# Editing an antibody against a phage capsid protein

The surface this antibody covers is a short loop and the helical stretches on either side of it, in a phage major capsid protein from a Verrucomicrobiota bacterium. It is a mostly polar patch, with several glutamates, a histidine, small hydrogen-bonding side chains and a phenylalanine at one end.

Target sequence, possibly a single domain: MANIDFTGIERQMEDLAKTLFKDFVDQAREDGLQFLKDSKQTFLERTGQFERHEISETNYKNGLLNLAALAKMERLKREGLAQVSVDKFTNGVINILIDAGLKAIA

Starting antibody Fv: VH: QVQLVQSGAEVAKPGTSVKLSCKASGYTFTNPYIQWVKQRPGQGLEWIGTINIIKGYIGYAQKFQGKATLTADKSSKTVYMHLSSLASEDSAVYYCARDKGLYLSGFAYWGQGTSVTVSS VL: DIVMTQSHLSMSTSLGDPVSITCKASQDIFNDVAWYQQKPGQSPRRLIYSASTRDIGVPDRFTGSGAGTDFTFTISSVQAEDLAVYYCQQYNSQPFTFGGGTKLEIK

Backbone model:
């Protein structure tokens, strides 16, 4: 298995939260950490498949977009944020995961 | 300048085995996966499996599990395919192939093929 | 396994005419399709990858199109040297399956 920098992933997620949410950065950070926890097993399985050429790069990237189904984002939703804003954060975190997986294998 | 040079033709009796080789040479920044493809006379192409010559990862099509065994010698940049318990349906040309980029986009380079004939 | 279906086993055409060969995937494979030409007694040669990208040295008359499940390979003006069997292949996920092939014949 390629070495995945989870500390770097968490830092990038925190930076994304600061970029997207001025008054709700802590809620976004906590929701993002939970999403990363819930996604970790699937992310590592898909990354291993990609590393072993069981799936293509296109398959890998598009398959990881489905992690959005695991996103609860309860704290952000409780604050009444629009769904499009929550989705933008979710998809941003997924893109952080995709980039990390591609870097780990490159 | 990338070349895949395969071992010579094989004639074998049913129930025996053969070991085919594929030696890679040329540009070093290439995909480390070697692919194996079967083609029976007058028939189409059939993917057998793949092996990573650097990390040793191996994948097989389910049909070839137990029939084909892939190994690699990293120092000689040679991949081997062992075919066991040979039968008439194993008579075919076997190709090795690889892509040029880091990520797979089909098979850019092909060996010349090795003919295996299983006859009683 | 992803099944790649080429509906025509053979096609006849005249020199200079266009020809199109189709390939259908049993599931969405995005653009993870390659096209190969195999002349008698020769190894396959990749002409197209990523559904529409020509390999270096492949003449402009060879094109590919499609995405998802439906893919087309076209020769805009058939030449004598194009007499071959043409295969599609998906590389979206293992096993990396090929279509059954389409033999191009000249009338």
């Amino acid at each position: 298995m390629a070495n995945i920098d989870f500390t770097g992933i968490e830092r990038q997620m925190e930076d994304l939260a600061k970029t997207l949410f001025k008054d709700f950065v802590d809620q976004a950070r906590e929701d993002g950490l939970q999403f990363l926890k819930d996604s970790k097993q699937t992310f590592l399985e898909r990354t291993g498949q990609f590393e072993r050429h069981e799936i293509s790069e296109t398959n890998y990237k598009n398959g990881l977009l489905n992690l959005a189904a695991l996103a609860k984002m309860e704290r952000l939703k409780r604050e009444g944020l629009a769904q499009v804003s929550v989705d933008k954060f979710t998809n941003g975190v997924i893109n952080i995961l995709i980039d990390a997986g591609l870097k780990a294998i490159a | 300048q990338v070349q895949l040079v395969q071992s010579g033709a094989e004639v074998a009796k049913p129930g025996t085995s053969v070991k085919l080789s594929c030696k890679a040479s040329g540009y070093t920044f290439t995909n480390p996966y070697i692919q194996w493809v079967k083609q029976r006379p007058g028939q189409g192409l059939e993917w057998i499996g793949t092996i990573n010559i650097i990390k040793g990862y191996i994948g097989y099509a389910q049909k070839f599990q137990g029939k084909a065994t892939l190994t690699a010698d990293k120092s000689s940049k040679t991949v081997y395919m062992h075919l066991s318990s040979l039968a008439s349906e194993d008579s075919a040309v076997y190709y090795c192939a690889r892509d040029k980029g880091l990520y797979l986009s089909g098979f850019a380079y092909w060996g010349q093929g090795t003919s295996v004939t299983v006859s009683s | 396994d992803i099944v790649m279906t080429q509906s025509h086993l053979s096609m006849s055409t005249s020199l200079g005419d266009p020809v199109s060969i189709t390939c259908k995937a049993s599931q969405d494979i995005f653009n993870d399709v390659a096209w190969y030409q195999q002349k008698p007694g020769q190894s396959p040669r990749r002409l197209i990858y990523s559904a529409s990208t020509r390999d270096i040295g492949v003449p402009d008359r060879f094109t590919g199109s499609g995405a998802g499940t439906d893919f087309t390979f076209t020769i805009s003006s058939v030449q004598a040297e194009d007499l071959a069997v043409y295969y599609c292949q998906q590389y979206n996920s293992q096993p990396f399956t090929f279509g059954g092939g389409t033999k191009l014949e000249i009338k």

Antibody residues carry H: for the heavy chain or L: for the light, and are numbered sequentially along each chain. Residues without a prefix belong to the target, so H53 is the target's histidine. Every structure and change in binding here is computed, not measured. Each round edits the incumbent, the best design so far.

1. H:L104, in CDR-H3, only grazes H53. How does the H:L104Q variant bind compared with the incumbent? It is predicted to bind much more weakly, and no reliable pose emerges. So slight a contact doesn't explain the loss, though a nonpolar residue here may help shape the loop. The edit is dropped.

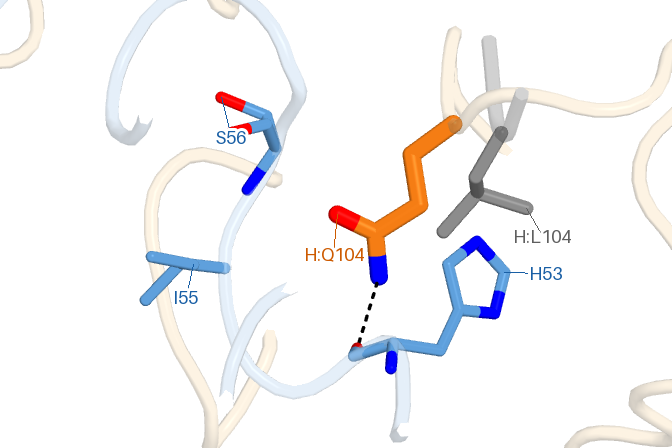
H:L104Q beside target H53, I55 and S56, with the old side chain in gray, the new one in orange and target residues in blue. Only one of the repeated predictions is pictured each time, with dashes for its possible hydrogen bonds; only those that persist from model to model count as bonds in the text.

2. H:L102, in the same loop, rests against A106, the target's last residue. Does H:L102I bind more tightly? No, predicted binding is essentially unchanged. The A106 contact gives way to a backbone hydrogen bond with H53, suggesting that leucine's exact shape matters little. The incumbent stays.

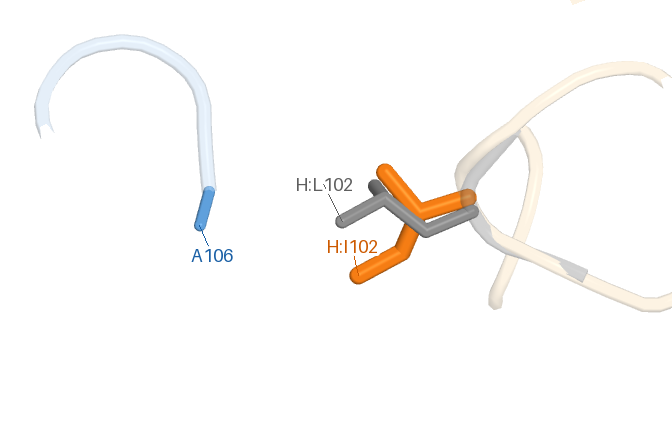
H:L102I with target A106.

3. H:Y103 lies against F50 and E57, while L:N92, in CDR-L3, hydrogen-bonds to S56 and N59. True or false: with H:Y103F + L:N92D, the antibody no longer binds as well? True, it is predicted to bind far less well. The phenylalanine keeps F50 but loses E57, and the aspartate keeps all of asparagine's contacts. A new negative charge may be unwelcome near a loop flanked by glutamates, but this round cannot separate the edits. Neither is kept.

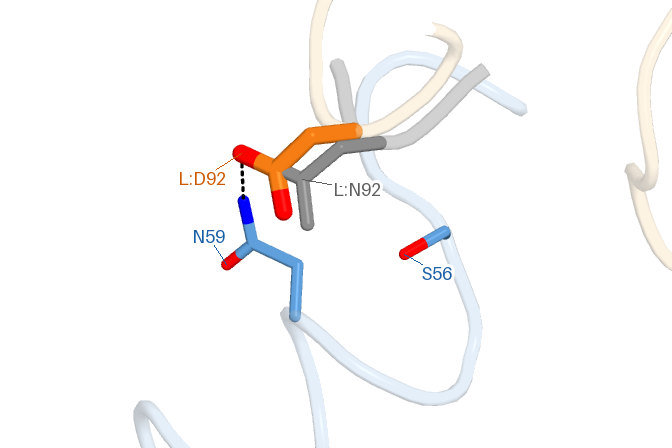
L:N92D with target S56 and N59.

4. H:Y33, in CDR-H1, hydrogen-bonds to the E51 backbone and leans on R52 and H53. H:Y57, in CDR-H2, bonds to E51 and lies against it and R52. Would H:Y33L + H:Y57S lose grip on the target? Yes, its predicted grip loosens sharply, leaving no dependable pose. Two broad rings and their hydroxyls vanish together, probably stripping the cover from this end of the site. Both tyrosines stay.

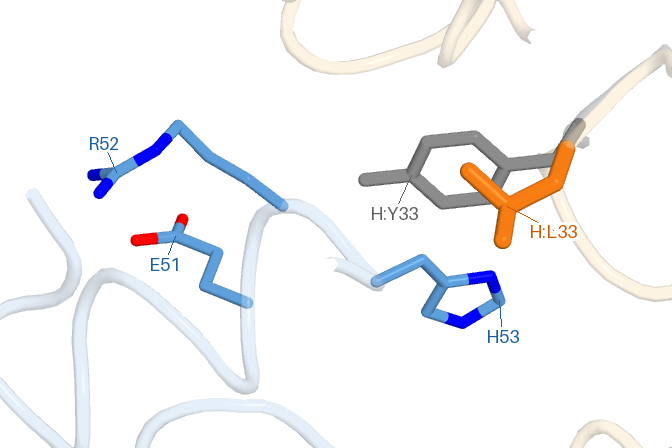
H:Y33L, laid onto the earlier design's pose, with target E51, R52 and H53.

5. L:N92 holds S56 through its backbone, and N59 through both backbone and side chain. How does L:N92L change affinity? It lowers predicted affinity. Leucine preserves the backbone bonds and still touches N59, and L:D32 gains packing against T58, but the side-chain bond to N59 is gone. That amide pairing appears to be worth having, and asparagine remains.

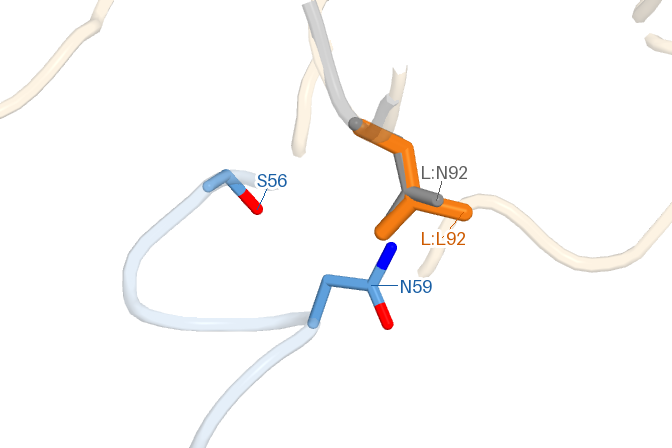
L:N92L with target S56 and N59.

6. H:D99, at the base of CDR-H3, makes no lasting contact with the target. How does H:D99E compare with the incumbent? It is predicted to bind more tightly. The glutamate hydrogen-bonds to H53, and H:L104 now also sits against S56. One extra methylene probably brings the same carboxylate within reach of the histidine. This becomes the incumbent.

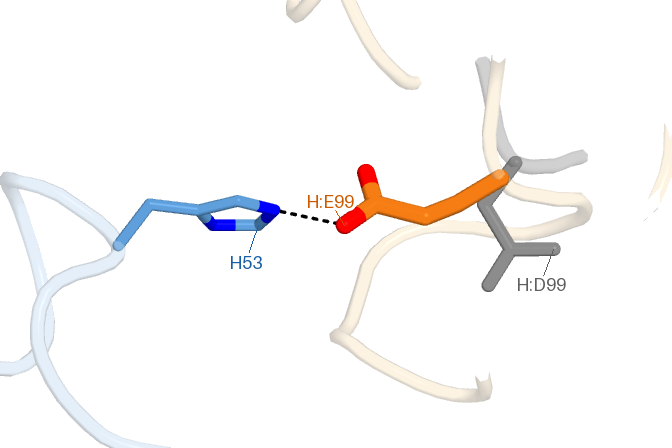
H:D99E with target H53.

7. H:E99 now bonds to H53, while L:S93 only brushes E54, I55 and N59. Does H:E99R + L:S93T bind more tightly? No, modelled binding is much weaker. Threonine gains a hydrogen bond to N59, but arginine merely rests against H53, and H:Y57 loses its hold on E51. Replacing an acceptor with a long, positive side chain is the likelier culprit, though neither edit is tested alone. The pair is discarded.

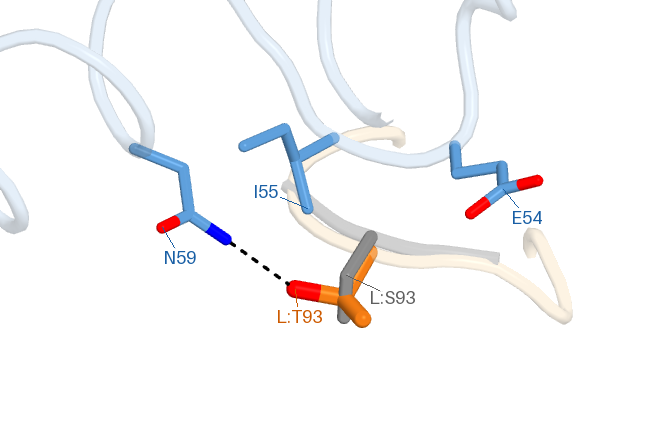
L:S93T with target E54, I55 and N59.

8. H:Y33 engages E51, R52 and H53, and H:L104 sits against H53 and S56. True or false: H:Y33N + H:L104V binds less well than the incumbent? True, and the predicted loss is large. The antibody adopts a different pose, with the asparagine just reaching N66 and the valine against N59 and N62, its backbone bonded to N59. Smaller side chains around H53 may no longer hold the original placement. The incumbent stands.

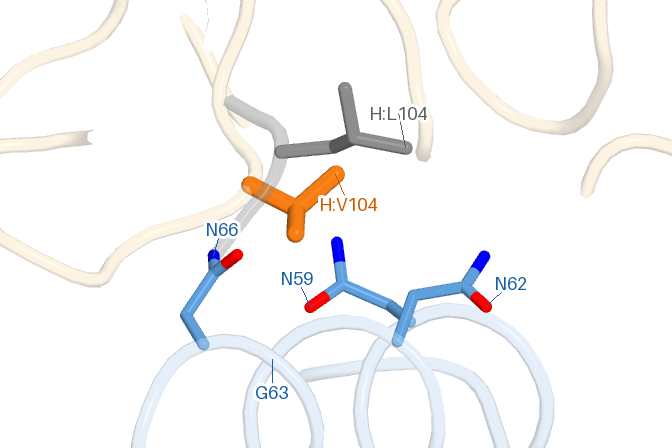
H:L104V, with the old binder laid onto the new pose, near target N59, N62, G63 and N66.

9. In CDR-L3, L:S93 lightly touches E54, I55 and N59, and L:F96 skims H53. Would L:S93G + L:F96R lose grip? Yes, a great deal in the prediction. The new residues also make only faint contact, but the damage shows elsewhere: H:E99 and L:Q94 lose their hydrogen bonds to H53, and H:Y57 loses its bond to E51. A looser loop or a bulky charge beside the histidine could be responsible. Neither edit survives.

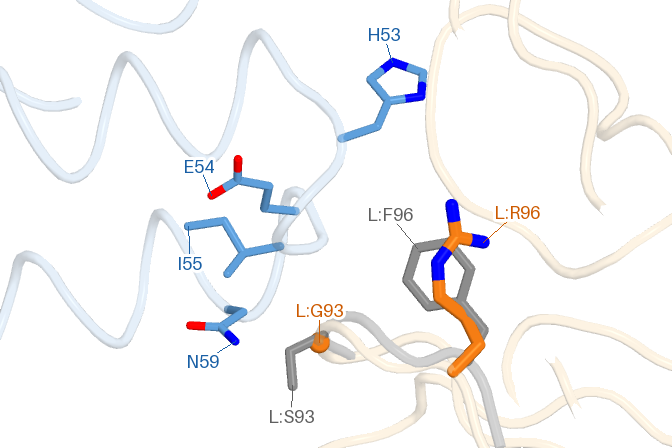
L:S93G + L:F96R with target H53, E54, I55 and N59.

10. L:Q94 bonds to the backbones of H53 and E54 and lies against E54, while L:F96 just reaches H53. What does L:Q94K + L:F96N do to affinity? It leaves predicted affinity about the same. Lysine keeps the E54 contacts but not the H53 bond, and asparagine has no steady partner. H:Y33, H:Y57 and H:Y103 each lose a contact too. Lysine's charge near E54 might compensate, but the contacts alone don't explain the tie. The incumbent is retained.

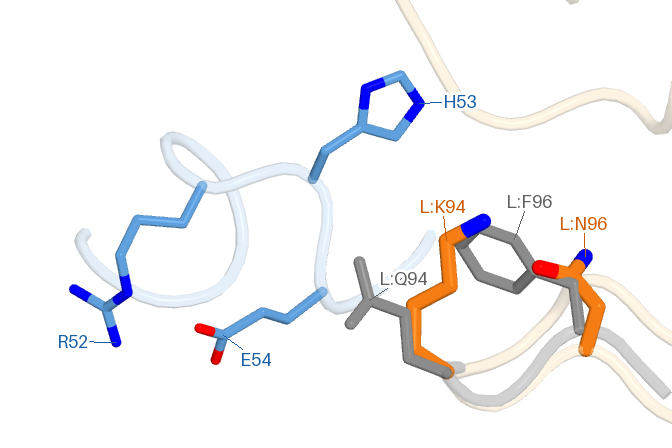
L:Q94K + L:F96N with target R52, H53 and E54.

11. In the incumbent, H:L102 hardly touches H53, and H:L104 rests on H53 and S56. How does H:L102K + H:L104P bind by comparison? More tightly, the prediction says. Lysine only grazes H53 and A106, proline keeps leucine's partners, and L:D32 loses its bond to T58, so contacts don't account for the gain. Proline may stiffen CDR-H3 in a useful shape, or lysine may suit the acidic surroundings. Both edits carry forward.

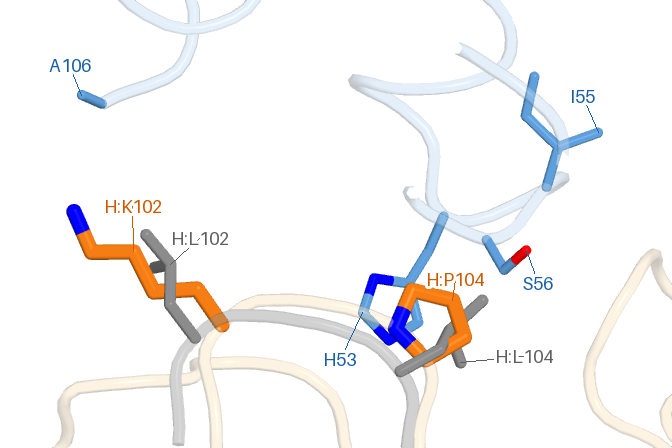
H:L102K + H:L104P with target H53, I55, S56 and A106.

12. H:Y33 still spans E51, R52 and H53, while H:K102 brushes H53 and A106. Does H:Y33H + H:K102L bind more tightly? No, computed binding is far weaker. The antibody shifts along the target, leaving histidine faintly touching N66 and leucine against N66 and L70, with a backbone bond to N66. Leucine was compatible with the original pose earlier, so suspicion falls on losing the tyrosine. The edits are set aside.

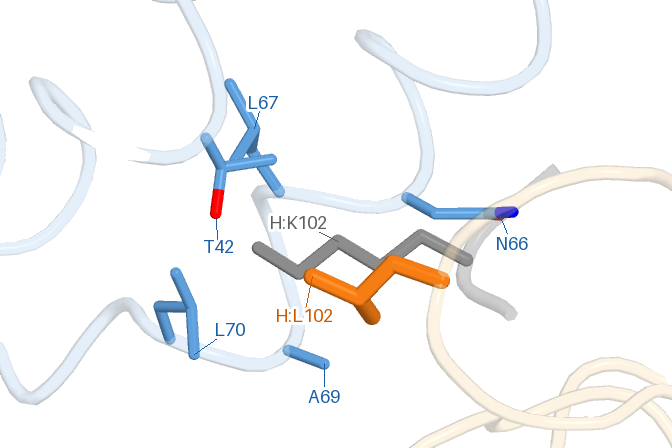
H:K102L, with the old binder laid onto the new pose, near target N66, L67, A69 and L70.

13. H:Y103 lies against F50 and E57, and L:S93 makes only glancing contact with E54, I55 and N59. True or false: H:Y103F + L:S93T no longer binds as well? False, it is predicted to bind better. Phenylalanine keeps both partners, so the hydroxyl seems dispensable, and threonine adds a hydrogen bond to N59. The pair enters the incumbent with the credit shared. In hindsight, L:N92D and H:E99R look more suspect in rounds 3 and 7, although the backgrounds differ.

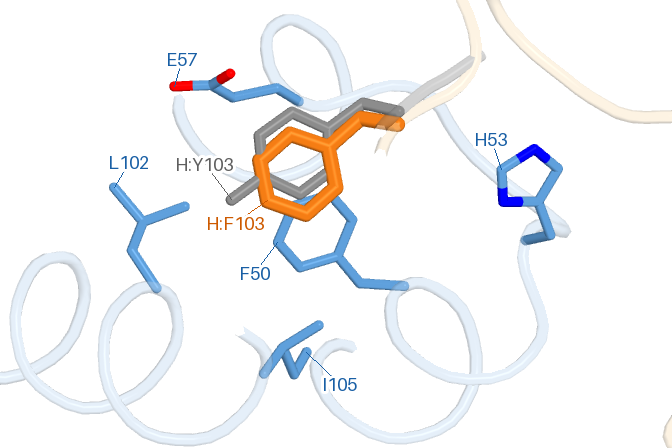
H:Y103F with target F50, H53, E57, L102 and I105.

14. L:D32, in CDR-L1, hydrogen-bonds to S56. Would L:D32H lose grip? Yes, the predicted grip is far looser, and no trustworthy pose is found. A compact carboxylate is a good acceptor for a serine, and the bulkier histidine ring probably cannot reproduce that fit. Aspartate stays.

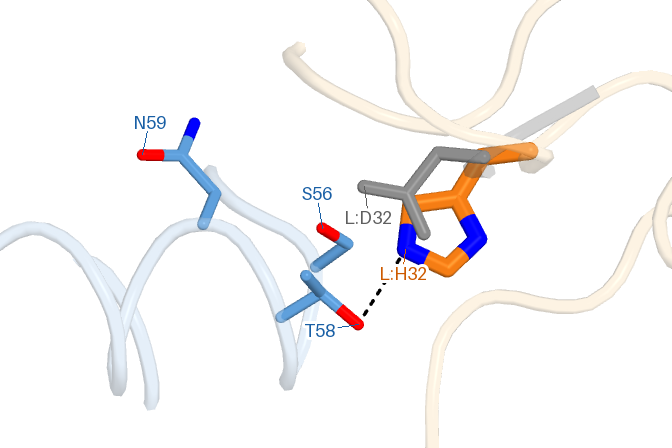
L:D32H with target S56, T58 and N59.

15. H:K55, in CDR-H2, forms a salt bridge with E51, and L:F96 now rests against H53. How does H:K55R + L:F96D change affinity? It lowers predicted affinity greatly. Arginine keeps the salt bridge, but H:Y57 loses its hold on E51 and the aspartate finds no steady partner. Arginine may crowd the tyrosine, or a charge at L:96 may be costly, which would fit round 9 and the tie with neutral asparagine. Neither edit is adopted.

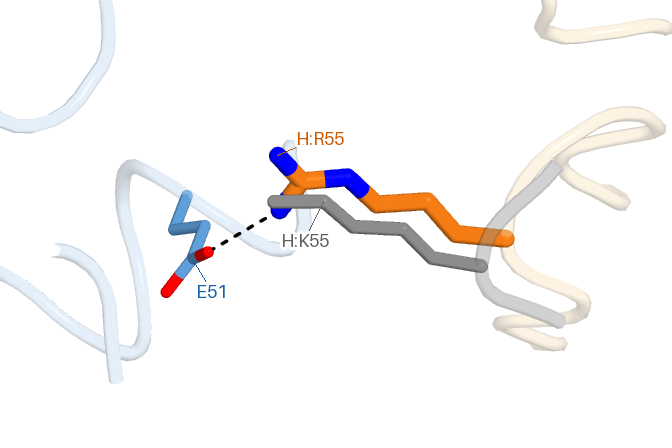
H:K55R with target E51.

The best design is the incumbent from round 13, carrying H:D99E + H:L102K + H:Y103F + H:L104P + L:S93T. It is predicted to bind far better than the starting antibody, with a confidently modelled interface.

Final sequences: VH: QVQLVQSGAEVAKPGTSVKLSCKASGYTFTNPYIQWVKQRPGQGLEWIGTINIIKGYIGYAQKFQGKATLTADKSSKTVYMHLSSLASEDSAVYYCAREKGKFPSGFAYWGQGTSVTVSS VL: DIVMTQSHLSMSTSLGDPVSITCKASQDIFNDVAWYQQKPGQSPRRLIYSASTRDIGVPDRFTGSGAGTDFTFTISSVQAEDLAVYYCQQYNTQPFTFGGGTKLEIK

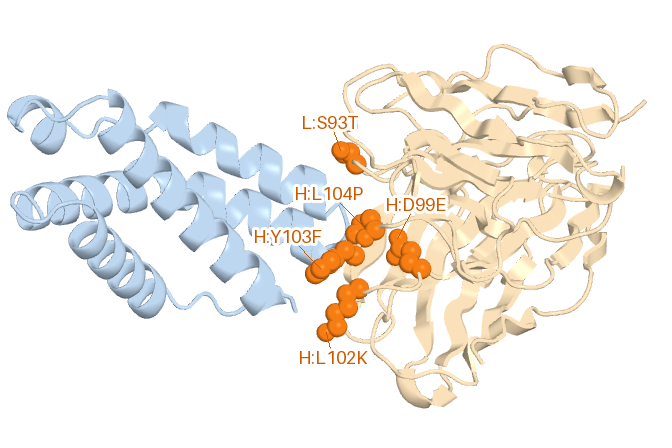
The final complex, with the target in pale blue, the binder in pale orange and side chains that differ from the start as orange spheres.

So what does this target want? The predictions favor a binder that surrounds the stretch from F50 to N62. At E51, that means tyrosines at H:33 and H:57 and a lysine at H:55 for the salt bridge. At H53, they favor an acceptor long enough to reach, H:E99, with nonpolar packing from H:P104 and L:F96. An aromatic ring at H:103 covers F50 and E57 without needing a hydroxyl.

On the light-chain side, the predictions favor compact polar groups: L:D32 for S56, and L:N92 and L:T93 for N59. The backbones of L:92 and L:94 pair with the target's loop, while L:F30 lies against T58 and N62, though it was never varied. H:102 and L:94 appear more tolerant of change.

The models argue against glutamine at H:104, histidine at L:32 and leucine at L:92. On evidence from paired edits, they also discourage replacing H:Y33, putting arginine at H:99 or aspartate at L:92, and placing either charge at L:96.